Substitutions in an antibody Fv against an (S)-ureidoglycine aminohydrolase cupin domain-containing protein

The target was this cupin domain-containing protein, or possibly one domain of it: MKYLITLAMSIMLSNSIALAEDVVKPAEMSKSDIAGGIYLRPDMTRVTHPDGSNALDVTNFTSSDGKYETGMYASAASNIEINQPWGVDEFFYVVSGSITLTSDDGSVMVIEAGETATIPKEWTGKWDTEGYSKIWVIYTSE

The starting Fv, with its heavy (HC) and light (LC) variable domains, was: VH: QVQLVQSGAEVKKPGASVKVSCKAFGYNFLDYLIHWVRQAPGQGLEWVGWILPDFGIINYAQKFQGRVTMTRDTSISTAYMELSRLRSDDTAVYYCARDDMDGLRFDIWGQGTMVTVSS VL: DIQMTQSPSSVSASVGDRVTIACRASESVGNYFNWYQQRPGKAPQLLIYAASNLYSGVPSRFSGSGSGTDFTLTINSLQPEDFATYYCQQTKGGIYTFGGGTKLEIK

Predicted structure:
């Protein structure tokens, strides 16, 4: 849990003349970001999947209560079993590539570039891809 | 010993496509961007786009959107640029160039590939 | 797109001279800015990155300065091998734009 605003307010209250706060602004993902430029940002995180494949993870926005986040994610080819609930409600839009989702009953859904899906926090199954990039939004209920 | 080696010159007619290759030597191909830059005879440099080889993620200059395709074969450390629906003003030397993951500088360049488009 | 305007388009100078080349961005690029040298018939070569850092192996007679929108490449005490074309480049946001080039010719 990050307390940057709380820390700044504590400093302001404890012993100094308050400094003007920066203006709150919207968080953009530009066309260039979405095309792939966002993955060059310094705050990008490289992630290793259980099967050894790599992914790139960039958070673009986190709400002040931490429950609503947006960003982008790119994955190399991978085959992942989701054995624990997803844990967040996630909406995503596939920018490039595709994702094959197999639910526990064997039903299959393929999400191609230009399409969206929403993963309920309770979902388990298989997540298979030959590579993709997505825009994502997550809601963390607790 | 780090180098990029490009495919040979191409002569094409208007409306055709061309595919230029760029093979990497002496470094880990997956760790660096590959940019494509072209230079028409007597003219300056024009950025075409980049590919991130590990993930196949691409970013094209707006001017080339819809006509350019950048791909790679990671098993042979080779990047490709294909340009379709060629016109005479696509005549240029096409360079590939390496850039680290921070995208800040093109430190190693290929020798260039001349593409001539003429009827 | 960010436009990069170089000046002058060409300059004549003698061995030993000091030359400056200017480049202006249409909006601030911070220090996301490079200089390249291209000798006739050759691929470009990186000279300066992040506005002012000399790339490995580049002679100290080359220097870069500026930030934001206005940048300068300076060559002190020109050598015969410095007669080439010089390009500026912005690198902000994963989109790349080169200046039109400055041809440095022997007087």
């Amino acid at each position: 849990m990050k307390y940057l605003i709380t820390l700044a307010m504590s400093i302001m209250l404890s012993n100094s003349i308050a400094l003007a706060e920066d203006v709150v602004k919207p968080a953009e993902m530009s066309k260039s970001d979405i095309a792939g430029g966002i993955y060059l940002r310094p705050d990008m995180t490289r992630v290793t999947h259980p099967d050894g494949s790599n992914a790139l993870d960039v958070t673009n926005f986190t709400s002040s209560d931490g429950k609503y986040e947006t960003g982008m994610y790119a994955s190399a080819a991978s085959n992942i079993e989701i054995n624990q609930p997803w844990g967040v409600d996630e909406f995503f839009y596939v920018v490039s590539g595709s994702i094959t989702l197999t639910s526990d009953d064997g039903s299959v859904m393929v999400i191609e570039a230009g399409e969206t899906a929403t993963i309920p926090k309770e979902w388990t199954g298989k997540w298979d891809t030959e590579g993709y990039s997505k825009i994502w939004v997550i809601y963390t209920s607790e | 010993q780090v180098q990029l080696v490009q495919s040979g010159a191409e002569v094409k007619k208007p409306g055709a496509s061309v595919k230029v290759s760029c093979k990497a030597f002496g470094y880990n191909f997956l760790d660096y961007l590959i940019h494509w830059v072209r230079q028409a005879p007597g003219q300056g440099l024009e950025w075409v786009g980049w590919i991130l080889p590990d993930f196949g993620i691409i970013n094209y200059a707006q001017k080339f959107q819809g006509r350019v395709t950048m791909t790679r074969d990671t098993s042979i450390s080779t990047a490709y640029m294909e340009l379709s629906r060629l016109r005479s003003d696509d005549t240029a030397v096409y360079y590939c160039a390496r850039d680290d993951m921070d995208g800040l500088r093109f430190d190693i360049w290929g020798q260039g590939t001349m593409v001539t488009v003429s009827s | 797109d960010i436009q990069m305007t170089q000046s002058p388009s060409s300059v004549s100078a003698s061995v030993g001279d000091r030359v400056t080349i200017a480049c202006r961005a249409s909006e601030s690029v911070g220090n996301y800015f490079n200089w390249y040298q291209q000798r006739p018939g050759k691929a470009p070569q990186l000279l300066i990155y992040a506005a002012s850092n000399l790339y490995s192996g580049v002679p100290s007679r080359f220097s870069g300065s500026g930030s934001g929108t206005d940048f300068t490449l300076t060559i002190n005490s020109l050598q015969p091998e410095d007669f080439a074309t010089y390009y500026c480049q912005q690198t902000k946001g994963g989109i790349y734009t080169f200046g039109g080039g400055t041809k440095l010719e022997i007087k």

The site combined a largely helical stretch of the target, including S32, G36, Y39 and L40, with strand residues R46, N54, A55, L56, A74 and S75 and loop residue A76. At the start, HC F55 in CDR-H2 lay against target N54 through L56 and A74 through A76, while HC D54 formed a salt bridge with target R46. On the helical side, HC I57 rested on target Y39, HC W50 on target G36 and L40, and HC L33 on target L40. LC G93 and LC I95 both met target S32.

Numbering runs sequentially along each chain and follows no antibody scheme. Nothing was measured in the lab: all structures and binding effects here were predicted computationally. Each trial was built on the running best and compared with it.

In trial 1, when HC F55R was introduced, the predicted complex with the target was far weaker. The phenylalanine had covered target N54, A55, L56, A74, S75 and A76, a patch of uncharged and mostly small residues that suits a flat, nonpolar ring. The arginine variant could not be placed reliably on the target, so it had no trustworthy contacts to compare. My inference is that it lost the ring's packing and brought in a charge that would be costly to bury. The starting design remained the running best.

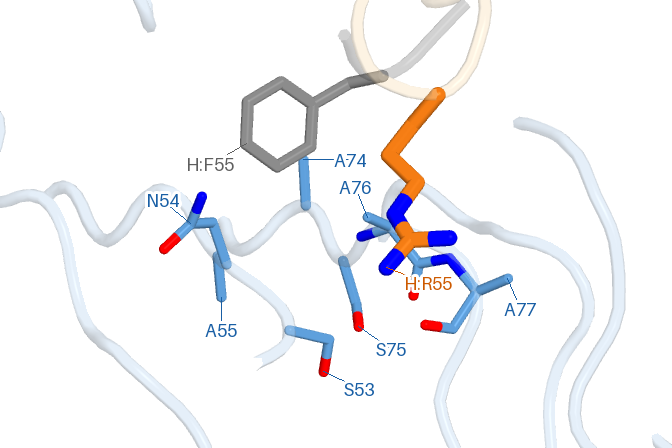
HC F55R, with the variant laid onto the earlier design's pose, showing the old side chain in gray, the new one in orange, and target S53 to A55 and A74 to A77 in blue. In every panel, a dashed line is a polar contact in that particular model; the description keeps to bonds found in a majority of the models.

With LC G93S in trial 2, predicted binding held about steady. This CDR-L3 residue made a backbone hydrogen bond to target S32 both before and after. A backbone interaction needs no particular side chain, which probably explains why the added hydroxyl mattered so little. The serine was not kept.

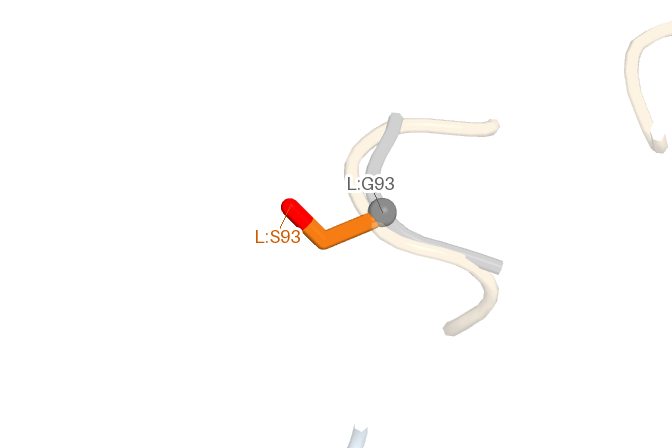
LC G93S, with no target residue near enough to be drawn.

Trial 3 was HC F106M, and if I had to sum up its prediction in a word, it would be better. Neither the phenylalanine nor the methionine at this CDR-H3 position kept up any contact with the target, so the contacts did not explain the gain. A more flexible hydrophobic side chain might have let the loop settle differently, but that is a guess. This variant became the running best.

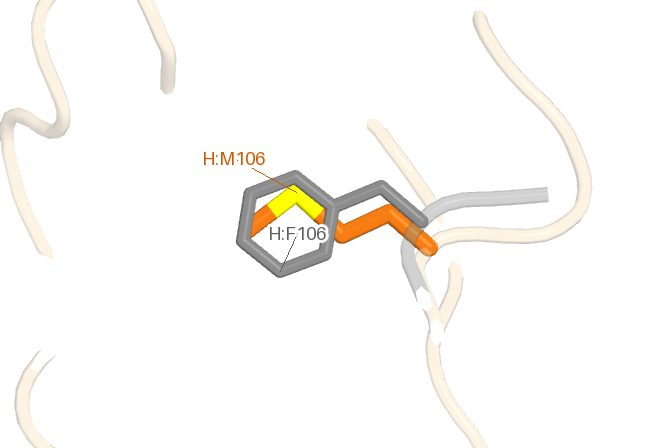
HC F106M, with no target residue within drawing range.

Trial 4 tried HC L52I, and binding to the target stayed about level, per the model. The leucine in CDR-H2 had only grazed target L56, and the isoleucine brushed target Y39 and L40 as well. Elsewhere, two contacts present in the running best disappeared: a salt bridge from HC D31 to target R46, and the packing of HC M101 against target L56. The gains and losses may have offset each other, or all been minor. The leucine stayed.

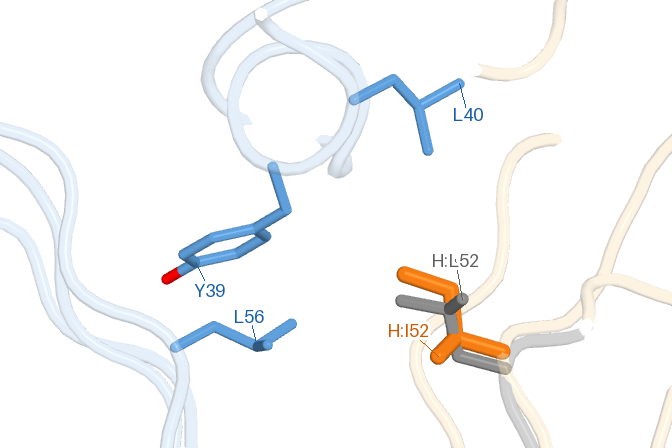
HC L52I beside target Y39, L40 and L56.

The HC D54E variant in trial 5 was predicted to leave the Fv better able to bind the target. In the running best, HC D54 was hydrogen bonded to target N54 and no longer paired with target R46. The glutamate kept that hydrogen bond, while the salt bridge between HC D31 and target R46 was lost. Its extra methylene may have allowed a more comfortable reach to the asparagine, although the contacts alone did not account for the improvement. HC E54 was carried forward along with HC M106.

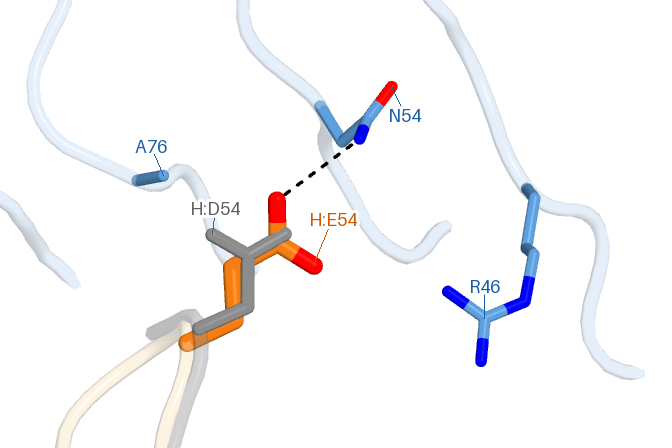
HC D54E with target R46, N54 and A76.

When HC E54N was introduced in trial 6, the modelled complex was essentially no tighter or weaker. The shorter, neutral side chain gave up the hydrogen bond and only skimmed target N54 and A76. Meanwhile, HC F55 gained packing against target A74, HC M101 met target L40, and HC D102 formed a salt bridge with target R46. Those additions plausibly made up for the missing bond. The running best kept its glutamate.

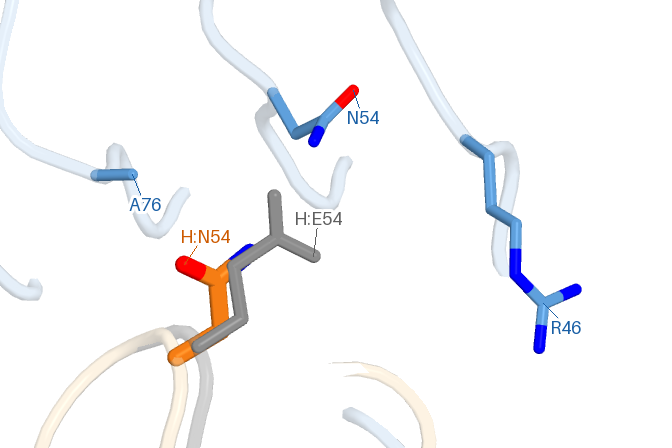
HC E54N near target R46, N54 and A76.

With HC I57V in trial 7, computed binding hardly moved. In the running best, the isoleucine lay against target Y39 and A74, whereas valine, one carbon smaller, reached only Y39. This suggested that the contact with target A74 was dispensable as long as a branched, nonpolar side chain still met the tyrosine. The valine was not adopted.

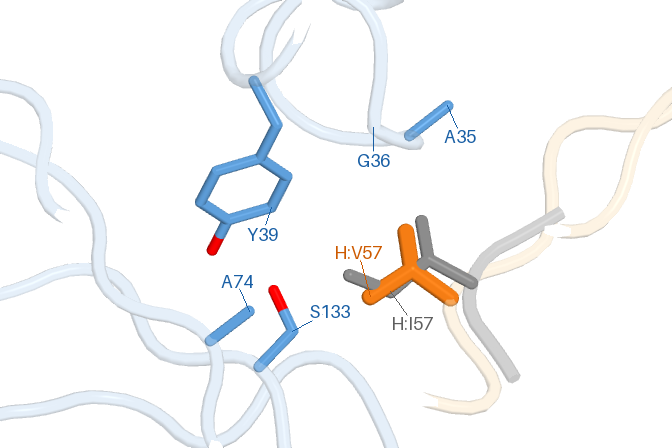
HC I57V among target A35, G36, Y39, A74 and S133.

For HC D31E in trial 8, my one-word summary of the prediction would be neutral. By this point the CDR-H1 aspartate made only glancing contact with target R46, and the glutamate made no lasting contact with the target. Lengthening the acidic side chain did not restore the earlier salt bridge, and there seemed to be little left to lose there. HC D31 stayed.

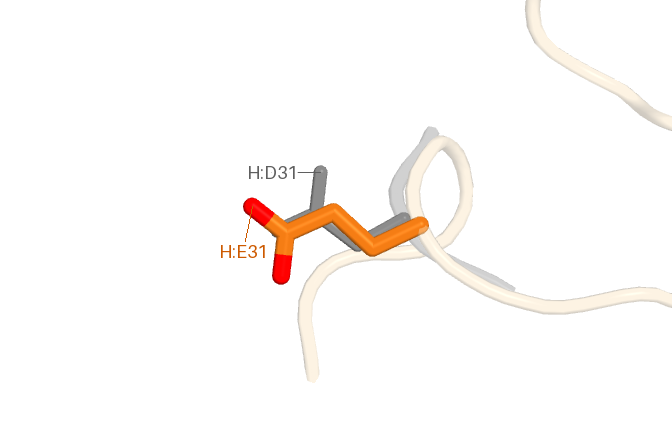
HC D31E, with no target residue close enough to appear.

Trial 9 tried HC I57H, and binding to the target dropped sharply, per the model. Where the isoleucine had sat against target Y39 and A74, the histidine variant yielded no dependable binding arrangement. Since valine had been tolerated, losing the contact with target A74 was unlikely to be the whole cause. More probably, a wider and more polar imidazole ring fitted poorly in a space suited to a compact aliphatic group. The running best was unchanged.

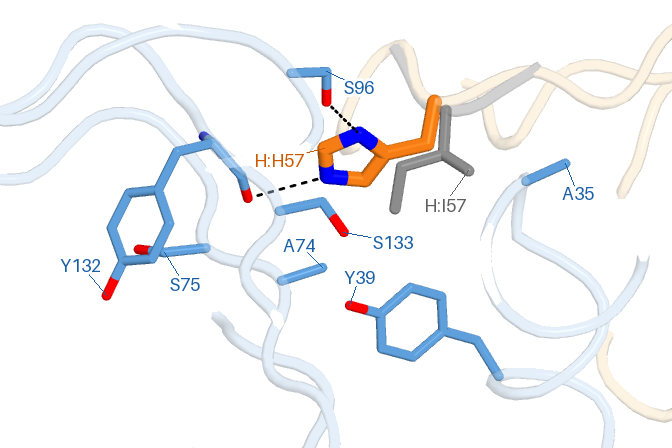
HC I57H with nearby target residues including A35, Y39, A74, S75 and Y132.

The LC G93A variant in trial 10 was expected to leave the Fv about as able to bind as before. The backbone hydrogen bond to target S32 gave way to faint contacts with target S32 and G37. Serine had kept that bond and alanine lost it, with much the same outcome, so it probably contributed little. The glycine was retained.

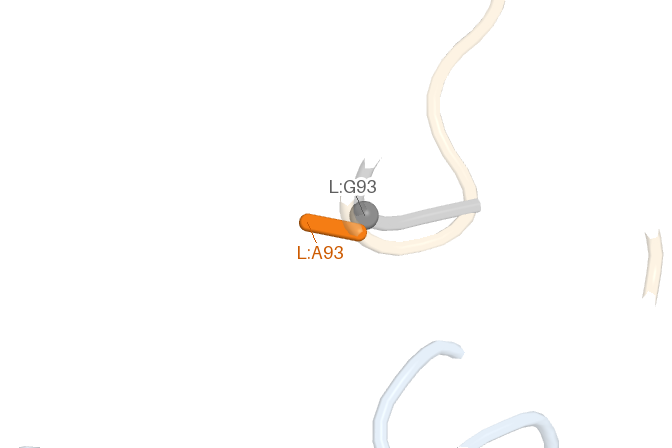
LC G93A, with the target too distant for any of its residues to be drawn.

When HC G103I was introduced in trial 11, the predicted complex was tighter. The glycine had lightly touched target L40, yet the isoleucine had no consistent target contact of its own. The new contacts came from its CDR-H3 neighbors: HC M101 moved from target L56 to L40, HC L104 also settled against target L40, and HC D102 formed a salt bridge with target R46.

Replacing glycine with a beta-branched residue restricts the backbone, so the substitution may have favored a loop shape that presented those neighbors well. The same HC M101 and HC D102 contacts had appeared in trial 6 without a net gain, but this time they came with the HC L104 packing and with the HC E54 hydrogen bond intact. HC I103 joined the running best.

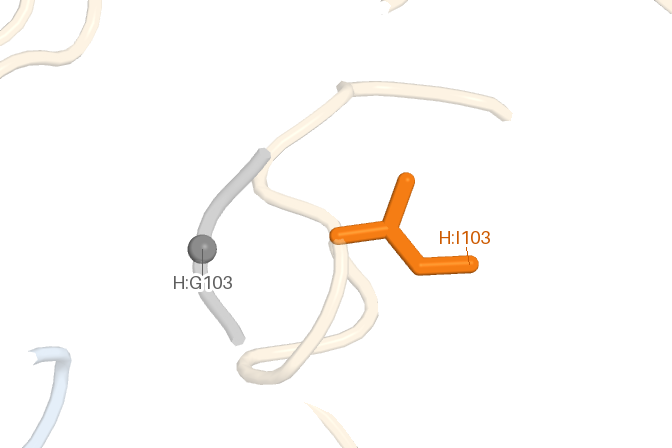
HC G103I, with the old binder laid onto the new pose and no target residue near enough to show.

With HC E54Y in trial 12, predicted binding held roughly steady. The glutamate had both hydrogen bonded to target N54 and leaned against it. The tyrosine bonded to that residue's backbone and lay against target N54 and A76. A negative charge therefore seemed unnecessary here, and the ring's extra contact brought no clear benefit. HC E54 was kept.

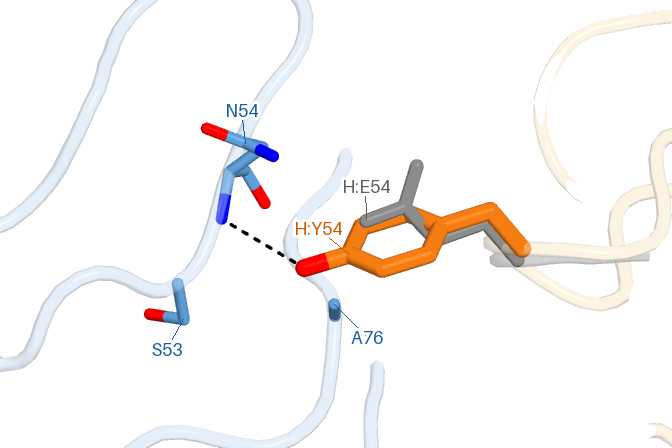
HC E54Y next to target S53, N54 and A76.

Summed up in a word, the computed effect of HC W50F in trial 13 was neutral. The tryptophan had spanned target G36 and L40. The smaller phenylalanine held on to L40 alone, while LC Y96 gained contact with that same target leucine. The LC tyrosine may have compensated for the smaller ring, leaving target L40 well covered either way. The tryptophan stayed.

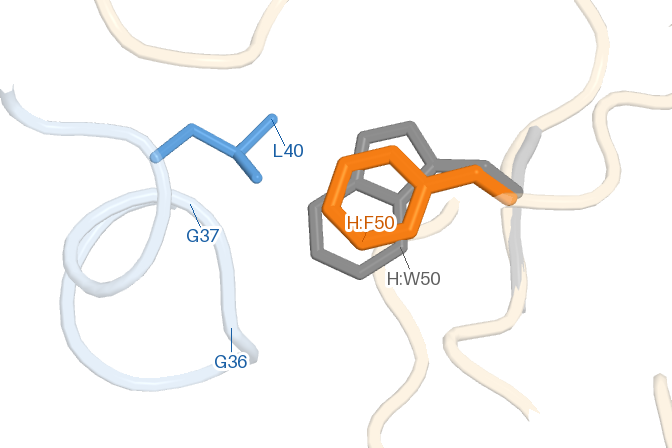
HC W50F with target G36, G37 and L40.

Trial 14 tried HC F55R on the current running best, and binding to the target fell steeply, per the model. The phenylalanine had still been seated on target N54, A55, L56, S75 and A76, and as in trial 1, no reliable complex emerged with arginine. The substitutions accepted since then had apparently not made this patch any more hospitable to a long, charged side chain. The arginine was discarded.

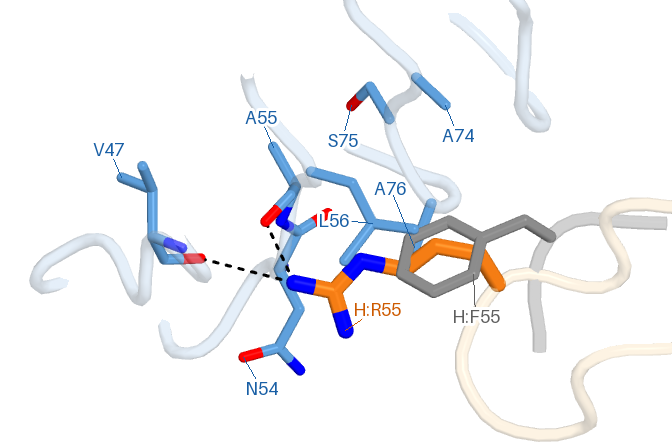
HC F55R with target V47, N54 to L56 and A74 to A76.

The best design overall came from trial 11 and carried HC D54E, HC G103I and HC F106M, with the LC unchanged. It was predicted to bind far better than the starting Fv, and its interface was modelled with confidence.

Its sequence was: VH: QVQLVQSGAEVKKPGASVKVSCKAFGYNFLDYLIHWVRQAPGQGLEWVGWILPEFGIINYAQKFQGRVTMTRDTSISTAYMELSRLRSDDTAVYYCARDDMDILRMDIWGQGTMVTVSS VL: DIQMTQSPSSVSASVGDRVTIACRASESVGNYFNWYQQRPGKAPQLLIYAASNLYSGVPSRFSGSGSGTDFTLTINSLQPEDFATYYCQQTKGGIYTFGGGTKLEIK

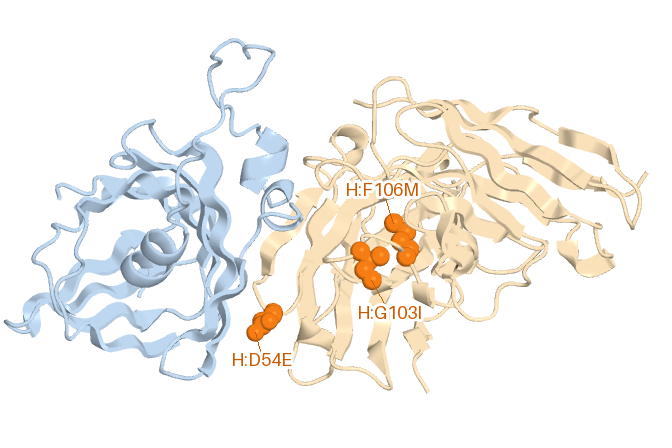
The whole final complex, with the target in pale blue, the binder in pale orange, and the side chains that differ from the start as orange spheres.

Against this target, the predictions favored a mostly nonpolar interface supported by a few polar contacts. In CDR-H2, that meant phenylalanine at HC 55 on the patch around target A55, L56 and A76, and isoleucine or valine at HC 57 against target Y39. At HC 54, glutamate hydrogen bonded to target N54 did better than aspartate, although asparagine and tyrosine did about as well as glutamate. Target L40 was best surrounded by hydrophobic side chains: HC L33, HC M101, HC L104 and either tryptophan or phenylalanine at HC 50. HC D102 supplied an acidic partner for target R46, and LC I95 covered target S32.

The predictions also favored isoleucine at HC 103 and methionine at HC 106, perhaps for their effect on the shape of CDR-H3, and were largely indifferent to the conservative substitutions at HC 31, HC 52 and LC 93. What they argued against was arginine at HC 55 and histidine at HC 57, so I would keep charged or bulky polar side chains away from those positions.